Biochemist: A methionine on a target loop sits against several of this nanobody's hydrophobic side chains. What are the two proteins?

The target, a CDI immunity protein domain-containing protein from Bacillales: MSEEVFIIEEFSEKVELMRLYYKIIGDGKFMEAIENFKNKQGFGIDPVCCIFANEYQPGEEGYFGETGVNFSIQPPMAEVEENAIVDENVFFQYLTEAGEDYLTRRPQDRTRVEVSLKELKEILNLS

The starting nanobody: DVQLVESGGGLVQPGGSLRLSCAASESISSIRFMAWYRQGPGEQRELVAVIFLYGGTNYADSVKGRFTISRDNAKNMVYLLMSNLRPEDTAVYYCNRIGPDPWGQGTQVTVSS

Here is the predicted structure of the unmutated complex.
Amino acid sequence: MSEEVFIIEEFSEKVELMRLYYKIIGDGKFMEAIENFKNKQGFGIDPVCCIFANEYQPGEEGYFGETGVNFSIQPPMAEVEENAIVDENVFFQYLTEAGEDYLTRRPQDRTRVEVSLKELKEILNLS
Amino acid sequence: DVQLVESGGGLVQPGGSLRLSCAASESISSIRFMAWYRQGPGEQRELVAVIFLYGGTNYADSVKGRFTISRDNAKNMVYLLMSNLRPEDTAVYYCNRIGPDPWGQGTQVTVSS
């Protein structure tokens, strides 16, 4: 069988994949994902993954450039691997959205989430 | 916003089956992900199943092998076939896409002898 890799170009479709990512990893893994992100390391569970550009070297399979974050969905959930590549500002925007959603269910974690996101924003040097 | 109407819930004995339906107010043929969620008594709403536009699926571990999500884009419908039901499957079931759309009223499934 031929396997294709698909790069999502429409921003709204990238947003859908990012939102799906956080729903699939769930509340139980949300804080673990943030801890990985603070080390500029990705986090994934079947069938979704989030990978930072620094995790690849030029020429490696999966390399998508020197900066950014790639959200992907793998077969068999998707017919072919699909990839949503976004810059770190967009990554942080939708992580913040996911954090607000998480806090609607776990409001007791507000301080922990807010501190972690502030630390991550500093690590990513976002303006 | 897409409006979604869930139906097909009811009272069923353990080991029984139900088929839930979700009617969308707009065409779903361009909506990449449709999902079923559930919320049990005193519990948080949880993702149960997701179906990709082209047919791929993902299921929560608690329902894997027992539930089947499907979609009929021509009829603008999403379905959840539930088999071998257990008391812990008792919940209000909701259909939605992956996005900020409002939740419908849901459909109650009660598994009790």

Structural biologist: That methionine is M77, numbering sequentially along each chain rather than by an antibody scheme. The binder also covers a target helix carrying E13, E16, R19, L20 and K23. All structures and outcomes here are computed, not measured.

Biochemist: What does the first trial, Y54R in the binder's CDR2, do?

Structural biologist: Predicted affinity decreases. Y54 only grazes the target's E79, and arginine yields no reliable pose, so the contacts don't explain the loss.

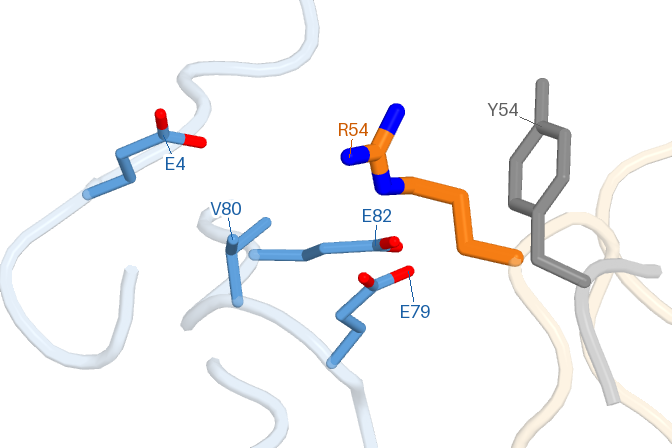
Y54R near target E79 and E82, with the old side chain gray, the new one orange and target residues blue. In every panel, a dashed line is a polar contact in that particular model; the text goes by what most predictions agree on, which may be fewer bonds.

Biochemist: And I98F/G99D in CDR3?

Structural biologist: The pair underperforms the start in silico. I98 rests on the target's R19 and L20, while G99 skims R19. The variant's placement is uncertain, and neither change can be blamed alone.

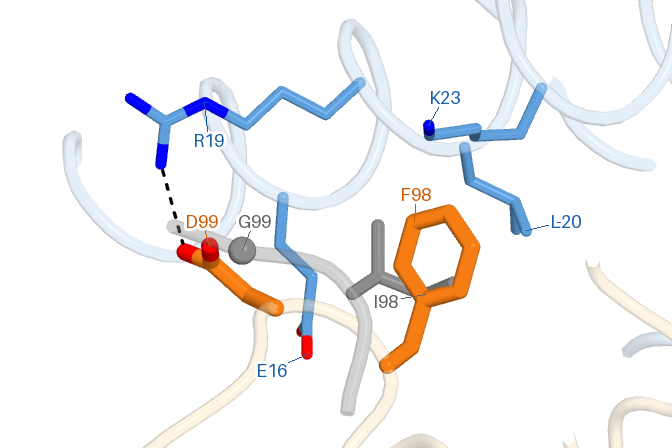
I98F/G99D beside target E16, R19, L20 and K23.

Biochemist: What about F52R/G99D?

Structural biologist: Predicted affinity increases, making this the current lead. In CDR2, R52 keeps phenylalanine's contacts with the target's M77 and A78 and adds a salt bridge to E82. D99 pairs with the target's R19, though close to the like-charged E16. Either new bridge could account for the gain.

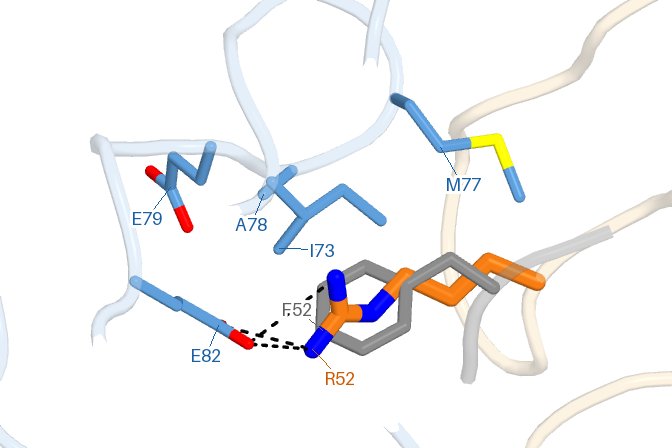
F52R with target M77, A78 and E82.

Biochemist: Next, R32A in CDR1?

Structural biologist: It is expected to hurt badly. R32 forms salt bridges with the target's E13 and E16. Alanine has neither the reach nor the charge for that, and no dependable pose emerges.

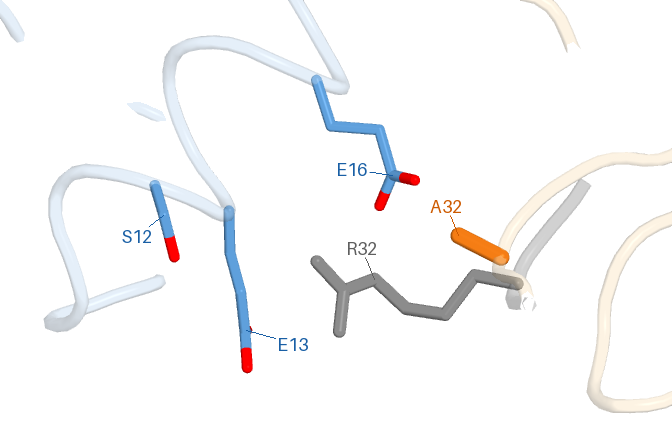
R32A laid onto the earlier pose, near target E13 and E16.

Biochemist: How does I51F/I98V fare?

Structural biologist: Far below the current lead in silico. CDR2's I51 hardly meets the target's M77, whereas I98 lies against R19, L20 and K23. Valine may be too short or phenylalanine too bulky, but paired changes and an uncertain pose leave that open.

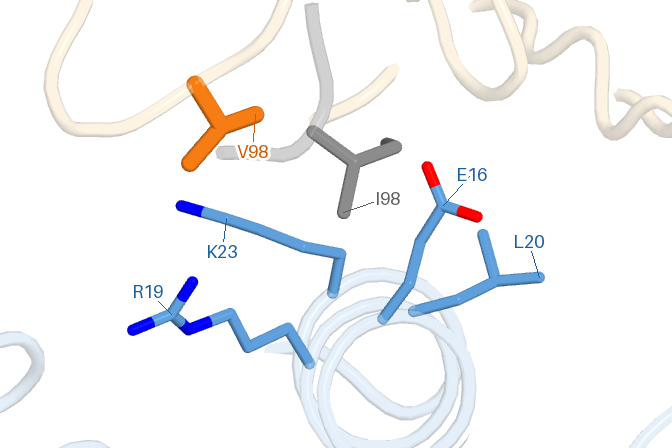
I98V laid onto the earlier pose, near target R19, L20 and K23.

Biochemist: And F33Y in CDR1?

Structural biologist: Predicted affinity increases sharply, and Y33 is carried forward. The ring keeps the target's E16, L20 and M77 and also reaches I73. A hydroxyl may suit this partly polar patch, though the small contact difference hardly explains so large a gain.

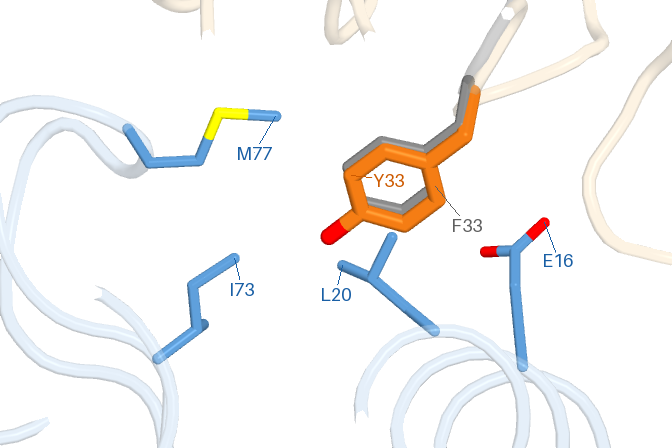
F33Y among target E16, L20, I73 and M77.

Biochemist: What happens with Y33H?

Structural biologist: It underperforms heavily in silico, with no trustworthy pose. The smaller, more polar ring probably covers the target's L20, I73 and M77 less well than tyrosine.

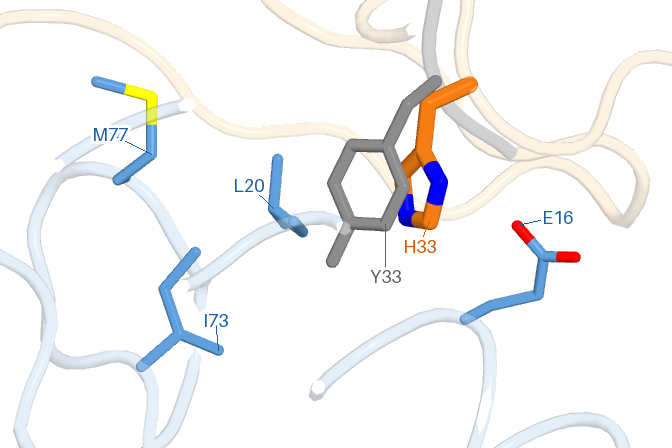
Y33H among target E16, L20, I73 and M77.

Biochemist: And Y33D?

Structural biologist: Predicted affinity decreases steeply, and the placement is unresolved. Aspartate would remove the ring and put a negative charge by the target's E16 and hydrophobic L20, a likely mismatch.

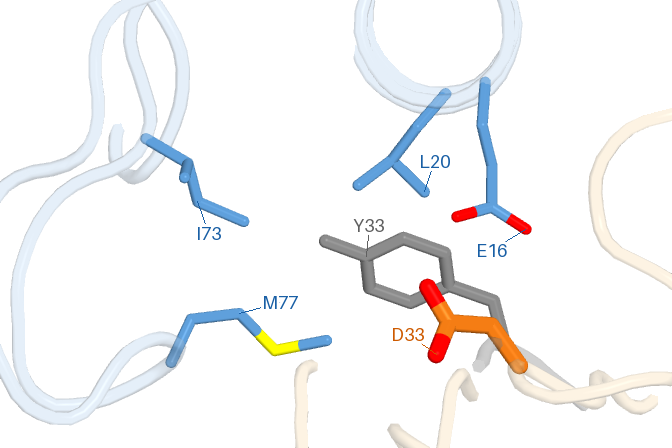
Y33D laid onto the earlier pose, near target E16, L20, I73 and M77.

Biochemist: What does G56P do in CDR2?

Structural biologist: It is expected to hurt. G56 makes a backbone-to-backbone hydrogen bond with the target's M77. Proline, rigid and lacking an amide hydrogen, still touches M77 but loses that bond, which may be the cost.

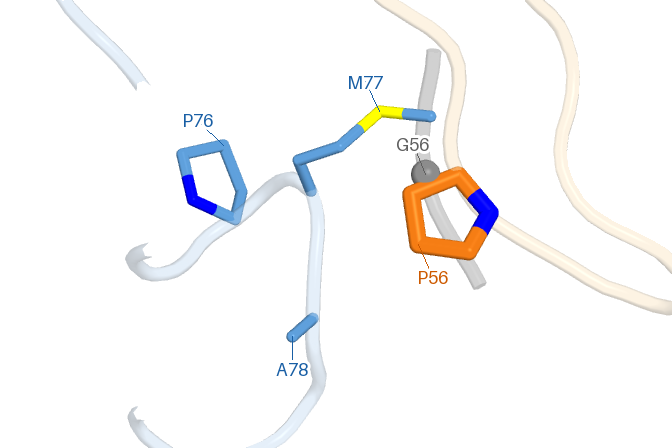
G56P beside target P76, M77 and A78.

Biochemist: How about R52I?

Structural biologist: Predicted affinity decreases. Isoleucine contacts the target's I73, M77 and A78 but cannot pair with E82. The binder's R32 takes up E82 and loses its bridge to E16, suggesting that extra hydrophobic contact doesn't replace the charge.

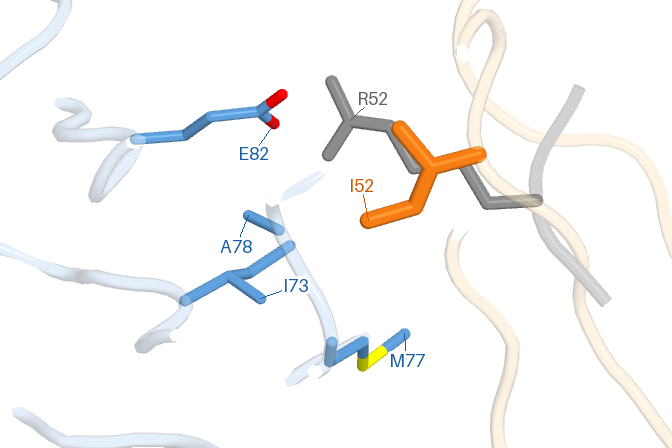
R52I with target I73, M77, A78 and E82.

Biochemist: And P100L in CDR3?

Structural biologist: It underperforms in silico. Proline brushes the target's R19, and leucine finds no consistent contact. Proline may help shape the loop, but the contacts say little.

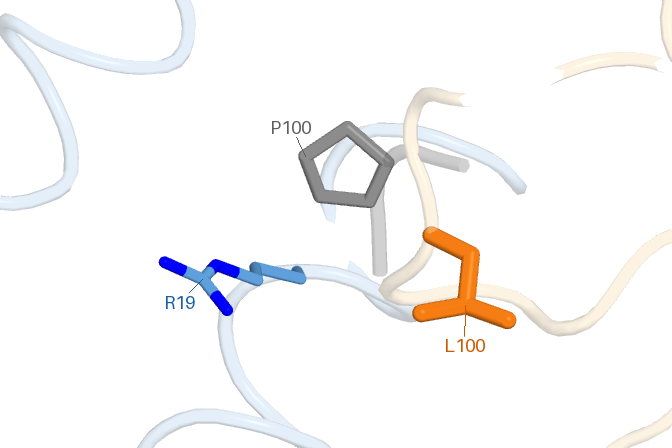
P100L near target R19.

Biochemist: What comes of G56M?

Structural biologist: A large decrease in predicted affinity. Methionine lies against the target's M77 and A78, but glycine's backbone hydrogen bond disappears, the binder shifts and R52 leaves A78. There seems to be little room for a side chain here.

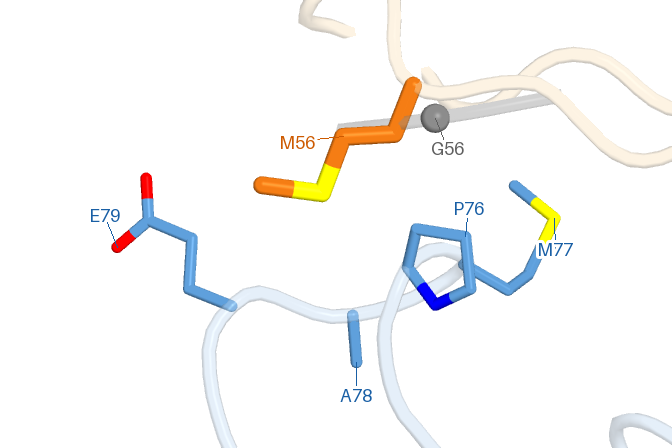
G56M beside target M77 and A78.

Biochemist: Next, N58G in CDR2?

Structural biologist: It is expected to hurt considerably. N58 rests on the target's P47. Glycine gives no convincing pose, perhaps because it removes that support and loosens the backbone.

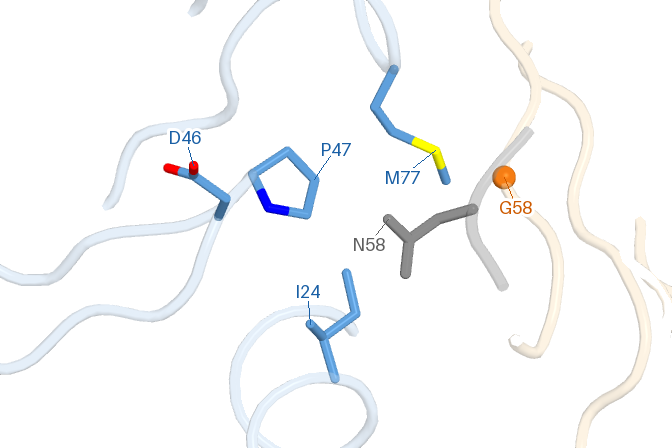
N58G near target I24, P47 and M77.

Biochemist: And R32S?

Structural biologist: It underperforms by a wide margin in silico, without a reliable pose. Serine is polar but short and neutral, so it presumably cannot replace arginine's bridges to the target's E13 and E16.

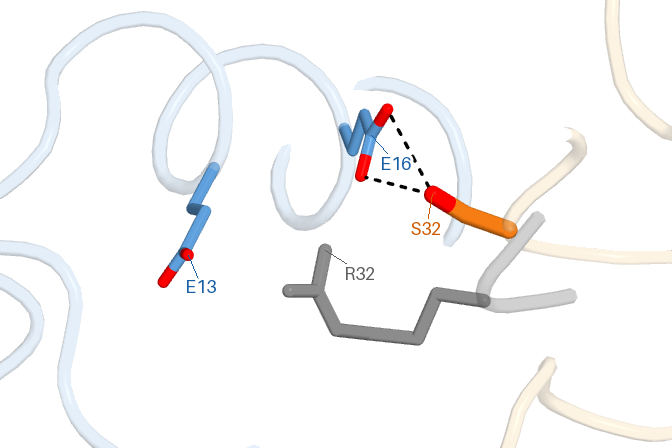
R32S near target E13 and E16.

Biochemist: What about N58Y?

Structural biologist: Predicted affinity increases greatly, and this becomes the current lead. Tyrosine keeps asparagine's contact with the target's P47 and extends to I24 and M77, probably burying more hydrophobic surface. The binder's V50 gains L20, although Y33 lets go of I73 and M77.

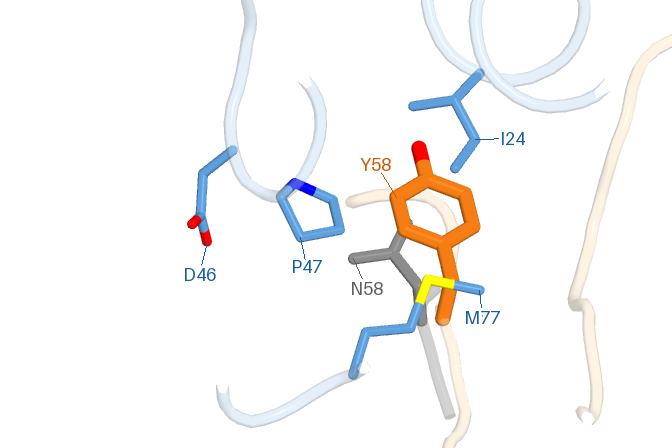
N58Y with target I24, P47 and M77.

Biochemist: How does R52L/G56N fare?

Structural biologist: The pair is expected to hurt severely. L52 touches the target's M77 and A78 but gives up the E82 bridge, and R32 again trades E16 for E82. N56, where glycine now only skims M77, hydrogen-bonds to the target's P76 backbone and meets M77, A78 and E79. Those additions apparently don't compensate, though the two effects can't be separated.

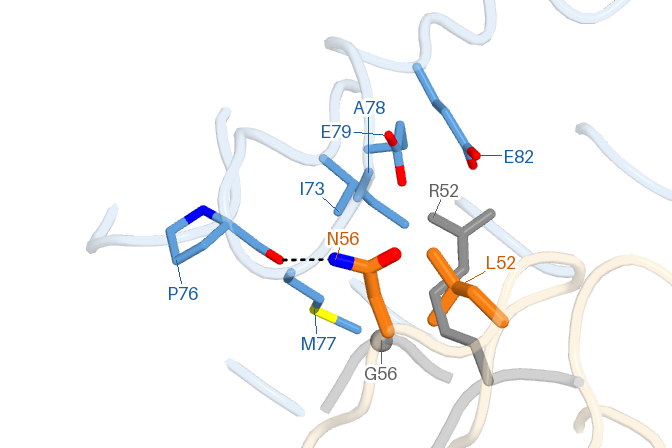
R52L/G56N with target P76, M77, A78, E79 and E82.

Biochemist: And I98F alone?

Structural biologist: Predicted affinity decreases. Isoleucine contacts the target's E16, R19 and L20. Phenylalanine keeps L20 and reaches K23 but leaves E16 and R19, and the binder's P100 also loses R19. The ring probably fits this helix face less well.

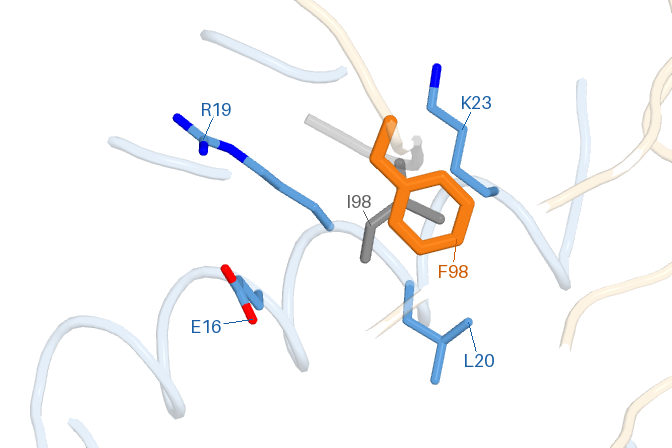
I98F beside target E16, R19, L20 and K23.

Biochemist: What does R52I/Y58D do?

Structural biologist: It greatly underperforms in silico. I52 meets the target's I73 and M77 without bridging to E82, and D58 keeps M77 but drops I24 and P47. R32 moves from E13 and E16 toward E82. Losing both a charge pair and an aromatic ring plausibly explains the fall.

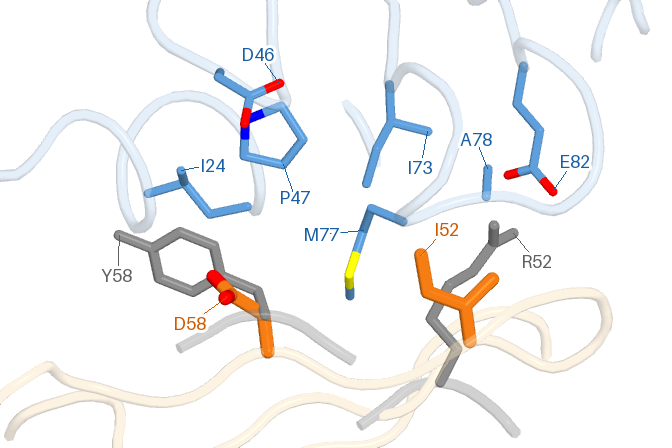
R52I/Y58D with target I24, P47, I73, M77 and E82.

Biochemist: Which design is best overall?

Structural biologist: F33Y/F52R/N58Y/G99D, which far outperforms the start in silico and has a confidently predicted interface.

Its sequence: DVQLVESGGGLVQPGGSLRLSCAASESISSIRYMAWYRQGPGEQRELVAVIRLYGGTYYADSVKGRFTISRDNAKNMVYLLMSNLRPEDTAVYYCNRIDPDPWGQGTQVTVSS

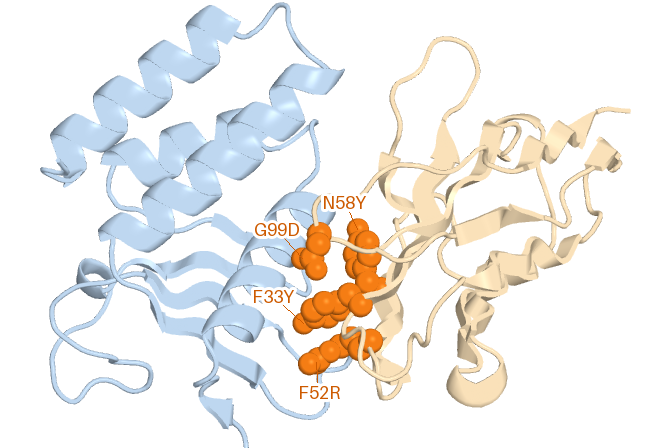
The final complex, with the target pale blue, the binder pale orange and side chains that differ from the start as orange spheres.

Biochemist: So what does this target want from a binder?

Structural biologist: The predictions favor hydrophobic packing flanked by salt bridges. On the binder, they favor tyrosine at 33 over the target's E16 and L20, tyrosine at 58 across I24, P47 and M77, and isoleucine at 98 against E16, R19 and L20. Arginine suits 32, facing E13 and E16, and 52, facing E82. D99 pairs with R19, though its own contribution is never isolated. The binder's V50 and framework residues Q44 and L47 add contacts but are untested.

The predictions also favor keeping Y54, G56 and P100. They argue against short neutral side chains at 32, histidine or aspartate at 33, aliphatic replacements for R52, glycine at 58 and phenylalanine at 98.